User: The target is dUTP diphosphatase: MRPQRQYHNDAGFDLSTKMPVLIYPGEVIYVATGYYPDKHDIPDGSVGLVFARSSLSKKGLLLANSVGVIDAGYEGEVLVPLWNMSKDTPVVLEEHERIAQIVIVKLEGTSALYAQPPVQAGERGKGGFGSTGKVN

The starting nanobody is: EVQLVESGGGLVQPGRSLTLSCAASGFISDSDLVGWYRQAPGKQRELVAAIRRGYIYYADSVKGRFTISRDNAKNSIYLQMNSLRPEDTALYYCARDRYGPDSSESVWGQGTQVTVSS

Here is the predicted structure of the unmutated complex.
Amino acid sequence: MRPQRQYHNDAGFDLSTKMPVLIYPGEVIYVATGYYPDKHDIPDGSVGLVFARSSLSKKGLLLANSVGVIDAGYEGEVLVPLWNMSKDTPVVLEEHERIAQIVIVKLEGTSALYAQPPVQAGERGKGGFGSTGKVN
Amino acid sequence: EVQLVESGGGLVQPGRSLTLSCAASGFISDSDLVGWYRQAPGKQRELVAAIRRGYIYYADSVKGRFTISRDNAKNSIYLQMNSLRPEDTALYYCARDRYGPDSSESVWGQGTQVTVSS
Repeated sequence: MRPQRQYHNDAGFDLSTKMPVLIYPGEVIYVATGYYPDKHDIPDGSVGLVFARSSLSKKGLLLANSVGVIDAGYEGEVLVPLWNMSKDTPVVLEEHERIAQIVIVKLEGTSALYAQPPVQAGERGKGGFGSTGKVN
Repeated sequence: EVQLVESGGGLVQPGRSLTLSCAASGFISDSDLVGWYRQAPGKQRELVAAIRRGYIYYADSVKGRFTISRDNAKNSIYLQMNSLRPEDTALYYCARDRYGPDSSESVWGQGTQVTVSS
């Protein structure tokens, strides 16, 4: 499902739930968006940043990862980890409810950090959320 | 692989009762969310009731009228629907949901129609 902008000059493209979602008090749920970036959506030298919409805080929800970082070459579904901060109140998200937005940002390619070889050769593929382990 | 098959739908008069059944073919973990969803014509699917690890949820529109239950011996999930109203008319689905950090998985039944009218 391709993300949409609400207005022509908006930087963010909406990510929506693929189906109704129930989040119990204190849980973190990885919410499916139905969005699989193609290689032209996040070009080499760019990154997708996933931010919460302001409506989430009204429901007592936060992004568990603060900001999602979607690398160029990521082939998987974009998941939005939502934390229900309530102690006793479940939250239900409707089908196709807008919950987050993705902004495409160009990296500063001249940074010396990018001159360092990566720990792993090749491309990320569908790996995410700790797929490369906890240490080096 | 889990498959879900719903049954028990039909045409009933307002105020009457129906029991929906969802037979599962395969293992469903206690950590999986199993729920009943419904979709009326021209509307989006909505969650009606769910059960996970002893936690039961009901939508406000059905609370006090509907009861979800699970029979592990029969590998089945039920929705007892009492005091039915015309607004309960919908296609009812059983689903098993998993929400993991690497993927989100849902298995849906084919749906069973419930029609409440005079």

Where does it sit on the target?

Expert: It covers a patch of strands and loops that includes the target's M19, P20, L22, Y24 and I29 and the acidic E27 and E95, using both its CDRs and its framework. Numbering runs sequentially along each chain, with no antibody scheme. All structures and binding outcomes here are computed, not measured.

User: The binder's I56, in CDR2, only grazes the target's Y24. Is I56T likely to improve, impair or maintain binding?

Expert: It likely impairs binding, so the starting design remains the incumbent, the best so far. The mutant has no reliable modelled pose, and so faint a contact does not explain the loss.

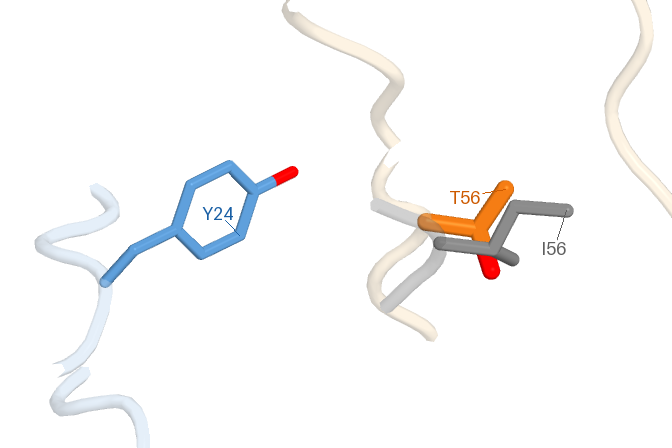
I56T is shown near the target's Y24, with the old side chain gray, the new one orange and the target's residues blue. Each close-up shows one of several predicted models, with close polar atoms joined by dashes; a bond that most other predictions lack is treated as absent in the text.

User: The binder's R52, in CDR2, rests against the target's Y24 and forms a salt bridge with E27. Would R52L make predicted binding worse or better?

Expert: Far worse, and the mutant cannot be placed with confidence. Leucine has no charge to pair with E27, which probably costs an important anchor.

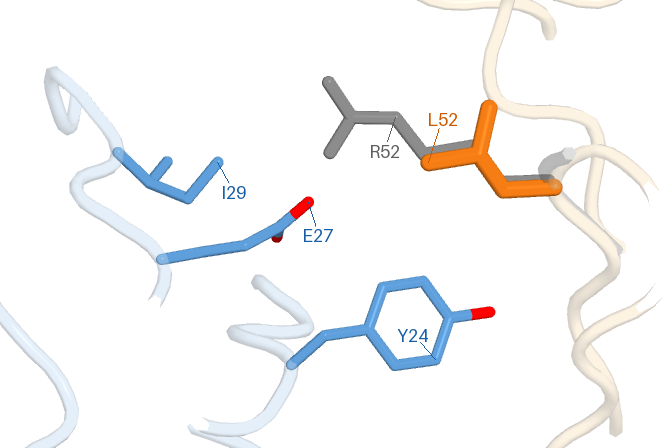
R52L is overlaid on the incumbent's pose, with the target's Y24, E27 and I29.

User: In CDR3, the binder's S106 lies against the target's M19. Is S106F a predicted upgrade over the incumbent?

Expert: No, it's a downgrade, with no dependable pose. Phenylalanine often suits a methionine neighbour, but the ring may be too large for the space serine occupies.

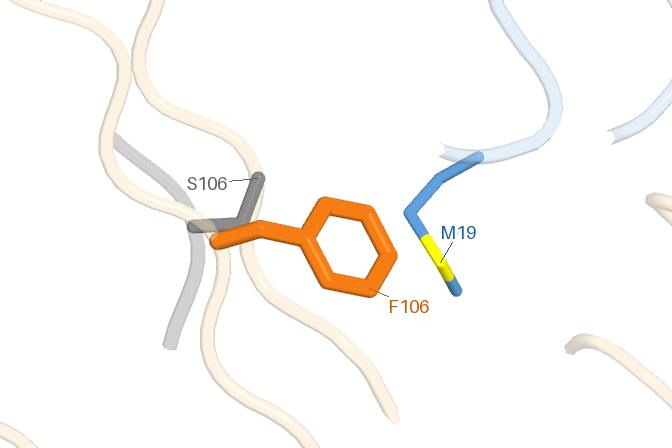
S106F is shown beside the target's M19.

User: R52W replaces the binder arginine that meets the target's Y24 and E27. Is this mutant expected to bind worse than the incumbent?

Expert: Yes, far worse, and its placement is uncertain. Tryptophan could in principle stack on Y24, but like leucine it gives up the salt bridge, suggesting that hydrophobic surface cannot replace the charge.

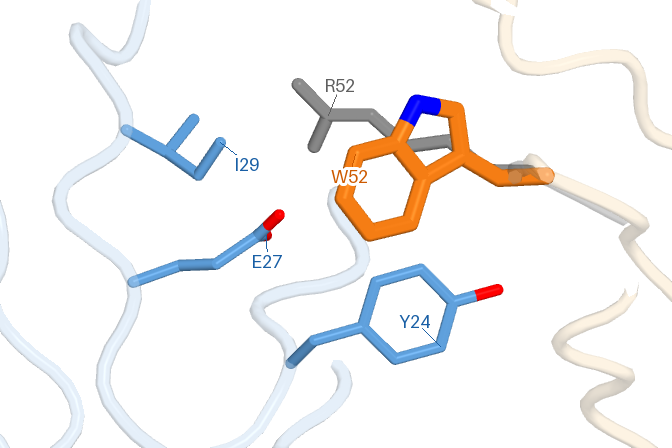
R52W is overlaid on the incumbent's pose, with the target's Y24, E27 and I29.

User: The binder's P101, in CDR3, contacts the target's Y30. Is predicted binding diminished in the P101M mutant?

Expert: Yes, diminished. Methionine touches both Y30 and the target's F129, so the contacts do not explain the drop. Proline's rigidity may help hold the loop in shape.

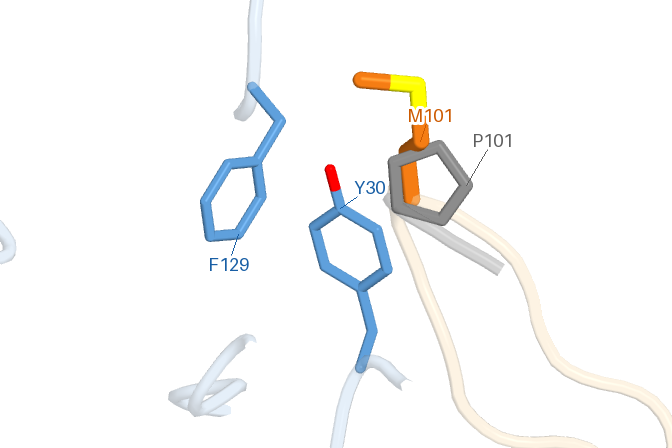
P101M is shown with the target's Y30 and F129.

User: The binder's A50, in CDR2, lightly brushes the target's L22 and Y24. Estimate whether A50F improves, impairs or maintains binding.

Expert: It likely impairs binding severely, and no trustworthy pose emerges. A phenyl ring may crowd L22 and Y24, where neighbouring binder residues already fit closely.

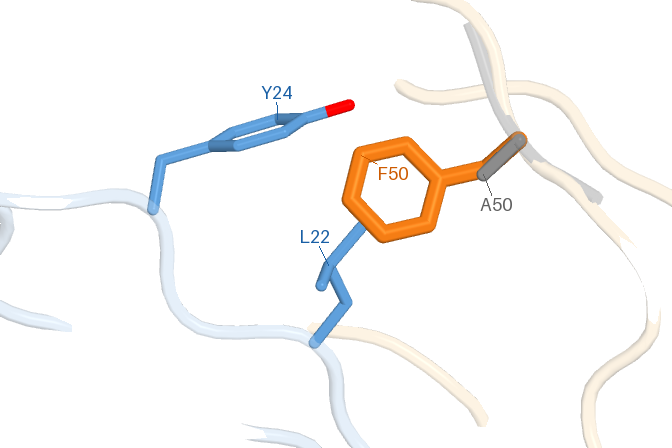
A50F is superimposed on the incumbent's pose, beside the target's L22 and Y24.

User: The binder's D102, in CDR3, just reaches the target's L79, G128 and F129. Hypothetically, would D102L make binding worse or better?

Expert: Far worse, by prediction, with no convincing pose. Leucine might seem suited to those nonpolar neighbours, and aspartate's slight contacts do not account for the result.

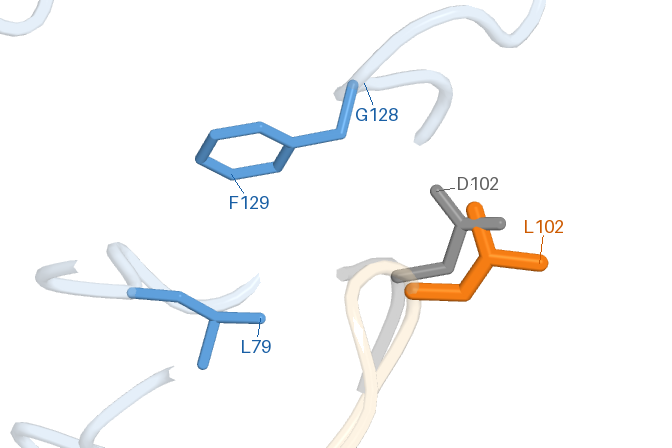
D102L is shown near the target's L79, G128 and F129.

User: The binder's S104, also in CDR3, sits against the target's A32. Is S104A an upgrade for modelled binding?

Expert: No, it's a downgrade. Alanine still meets A32, but the binder's framework R45 loses contact with the target's P20. The serine hydroxyl may help position the loop through hydrogen bonding.

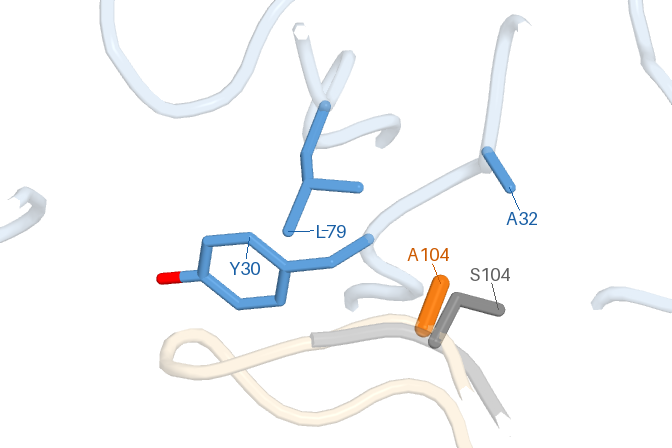
S104A is shown with the target's Y30, A32 and L79.

User: R52K changes the binder arginine that contacts the target's Y24 and E27. Is this mutant predicted to bind worse than the incumbent?

Expert: No, it is better, and it becomes the incumbent. Lysine keeps the Y24 contact and the E27 salt bridge. The binder's L33 now reaches Y24 too, and its S104 hydrogen-bonds to the backbone of the target's Y30. Given leucine and tryptophan, positive charge seems to matter here, and lysine's smaller tip may let its neighbours settle better.

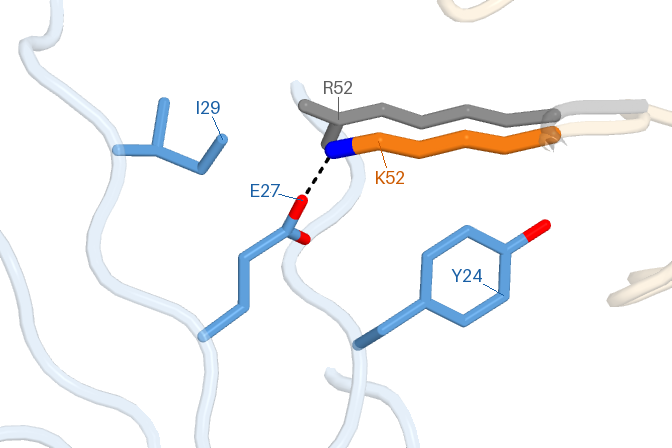
R52K is shown with the target's Y24, E27 and I29.

User: The binder's E105, in CDR3, makes no lasting contact with the target. On top of R52K, is E105D likely to improve, impair or maintain binding?

Expert: It likely maintains binding, and is not kept. Aspartate makes no lasting contact either, so shortening this acidic side chain presumably matters little.

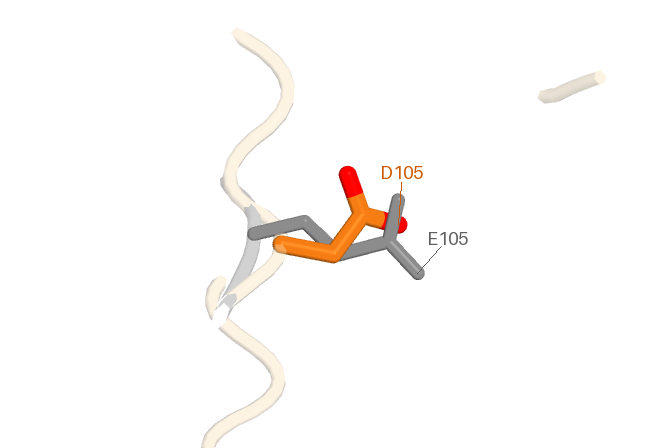
E105D is shown with no target residue near enough to draw.

User: In the incumbent, P101 rests on the target's Y30 and F129. Would P101V make computed binding worse or better?

Expert: Worse. Valine only skims the target's Y30 and L79, and the binder's S104 loses its hydrogen bond to Y30. With methionine also falling short, proline's constraint on the backbone looks useful.

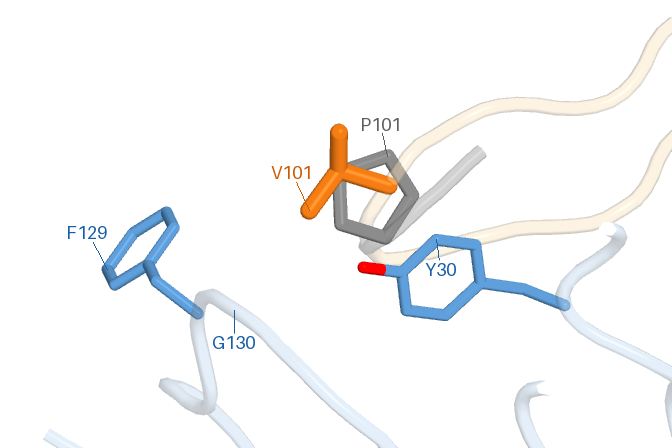
P101V is shown with the target's Y30, F129 and G130.

User: The incumbent's D102 grazes the target's L79 and F129. With K52 present in the binder, is D102L a predicted upgrade?

Expert: No, it's a sideways move, so D102 stays. Leucine makes only glancing contact with the target's L79, G128 and F129. The same mutation is very costly in the starting design, so its effect appears to depend on the background, though the contacts do not show why.

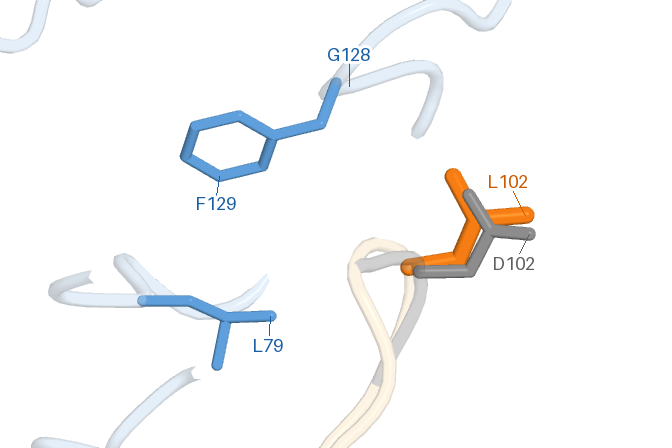
D102L is shown beside the target's L79, G128 and F129.

User: The binder's Y57, in CDR2, lies across the target's L22, P90 and V92. Is Y57K expected to bind worse than the incumbent?

Expert: Yes, far worse, with no credible pose. This nonpolar patch probably needs the broad face of a ring, whereas lysine offers a thin chain and a charge that is costly to bury.

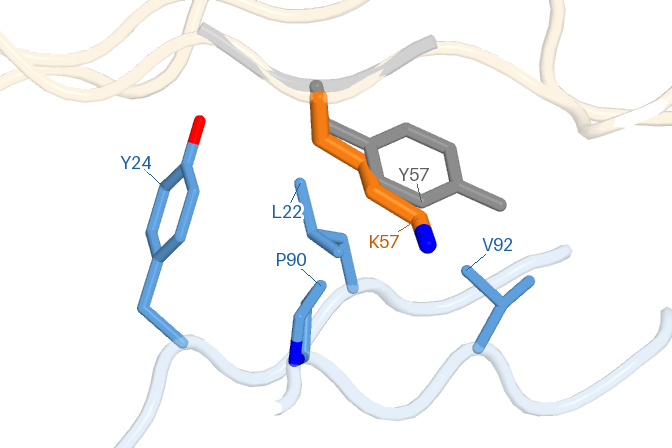
Y57K is overlaid on the incumbent's pose, with the target's L22, Y24, P90 and V92.

User: The binder's Y55, in CDR2, leans on the target's Y24 and hydrogen-bonds to it through its own backbone. Is predicted binding diminished by Y55F?

Expert: No, it is about the same, and the incumbent stands. Phenylalanine preserves both interactions, suggesting that the hydroxyl is dispensable.

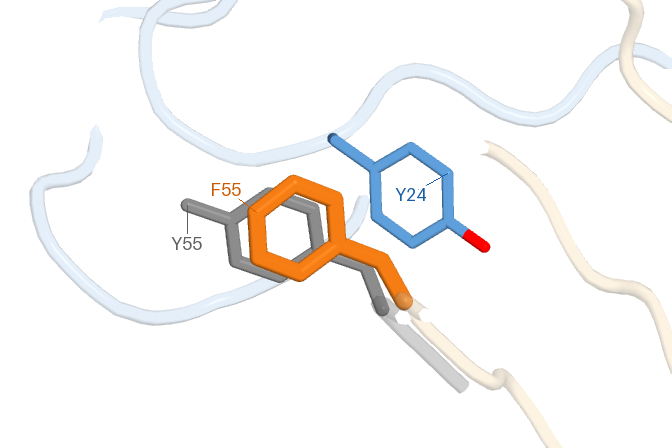
Y55F is shown beside the target's Y24.

User: Y55R replaces that same binder tyrosine on the target's Y24. Estimate whether it improves, impairs or maintains binding.

Expert: It likely improves binding, making R52K/Y55R the incumbent. Arginine retains both interactions with Y24 and adds a salt bridge to the target's E27. Y24 also gains contact with the binder's Y57 while losing L33. The benefit probably comes from a second positive partner for E27, which neither aromatic residue supplies.

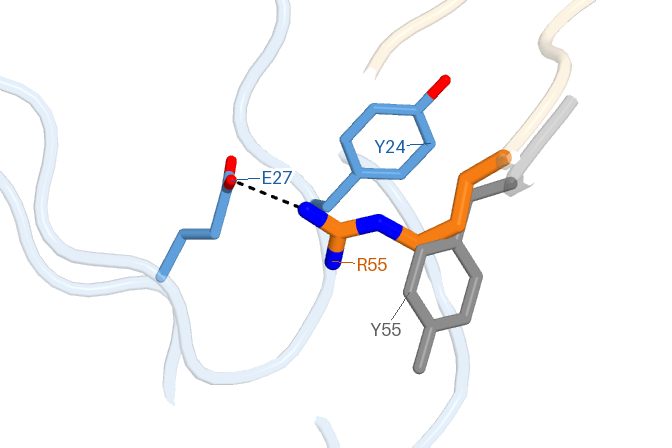
Y55R is shown with the target's Y24 and E27.

User: The binder's D97, in CDR3, presses against the target's M19. Would D97P make modelled binding worse or better?

Expert: Better, so R52K/Y55R/D97P is now the incumbent. Proline itself hardly meets M19, but the binder's Y99 gains contacts with the target's M19 and V21 and a hydrogen bond to the backbone of L22. In exchange, the binder's R45 loses its hydrogen bond to the target's K18 backbone and its contact with P20, and the binder's P101 leaves the target's Y30. Proline may reshape CDR3 so that Y99 fits more closely, while removing a charge beside a nonpolar residue.

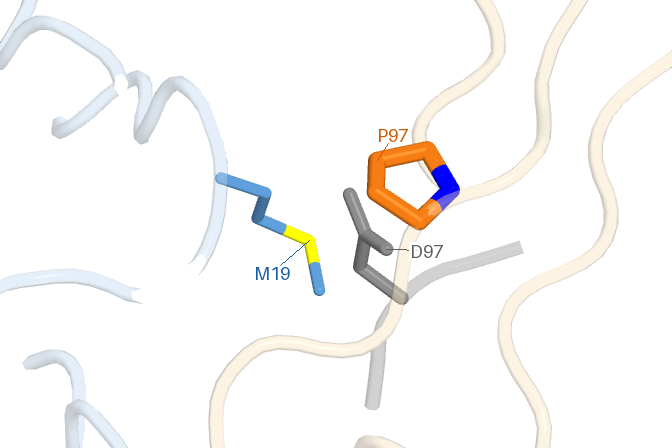
D97P is shown beside the target's M19.

User: The binder's P97 only brushes the target's M19. Is P97E an expected upgrade over the incumbent?

Expert: No, it's a downgrade. Glutamate also just brushes M19. The binder's R45, P101 and S106 pick up the target's P20, Y30 and M19 respectively, but its Y99 loses M19 and V21, and its L47 loses V92. Both acidic residues trail proline here, suggesting that the fit of Y99 outweighs those recovered contacts.

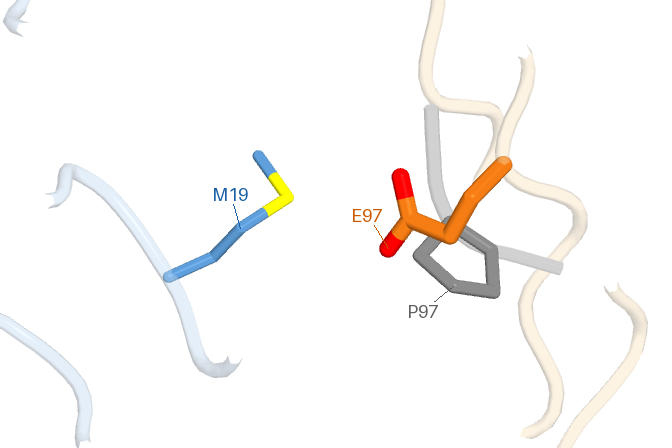
P97E is shown beside the target's M19.

User: The binder's L33, in CDR1, sits against the target's L22. Is L33S predicted to bind worse than the incumbent?

Expert: No, it is roughly equivalent, and L33 stays. Serine scarcely reaches L22, but the binder's L47 and Y57 may cover that residue well enough.

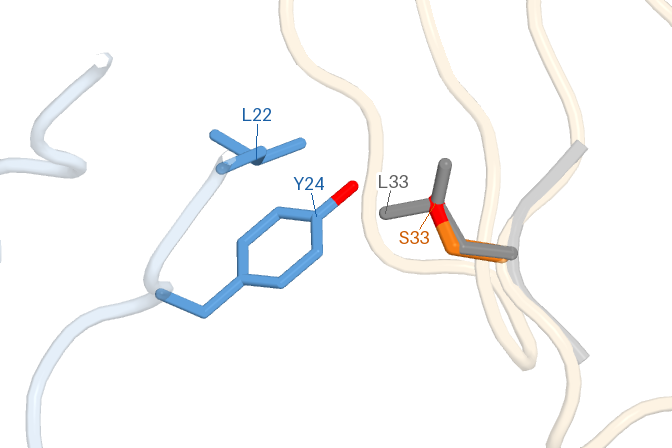
L33S is shown with the target's L22 and Y24.

User: Which design is best overall?

Expert: R52K/Y55R/D97P has a confidently modelled interface and is predicted to bind far better than the start. Its sequence is: EVQLVESGGGLVQPGRSLTLSCAASGFISDSDLVGWYRQAPGKQRELVAAIKRGRIYYADSVKGRFTISRDNAKNSIYLQMNSLRPEDTALYYCARPRYGPDSSESVWGQGTQVTVSS

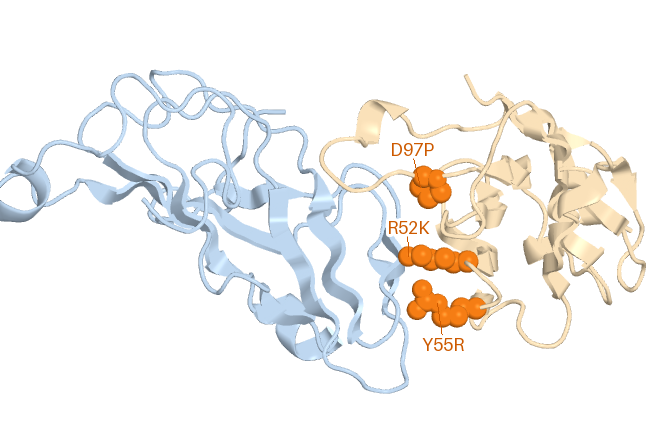
The whole final complex is shown with the target pale blue, the binder pale orange and the R52K/Y55R/D97P side chains as orange spheres.

User: What does this target want from a binder?

Expert: The predictions favor positive side chains around the target's E27 that also lie against Y24: lysine at binder position 52 and arginine at 55. They favor an aromatic ring at binder position 57, over the target's L22, P90 and V92. In CDR3 they favor prolines at 97 and 101 and serine at 104, apparently for loop shape, with Y99 spanning the target's M19, V21 and I29.

The binder's framework contributes too, with Y37 on the target's P20, L47 on L22 and V92, and Q44 and R45 at E95, though no mutant tests these positions or Y99 directly.

In the binder, the predictions argue against hydrophobic replacements at 52, lysine at 57, bulky rings at 50 and 106, acidic residues at 97 and threonine at 56. Leucine at 102 is neutral at best, while L33S and E105D appear tolerated without benefit.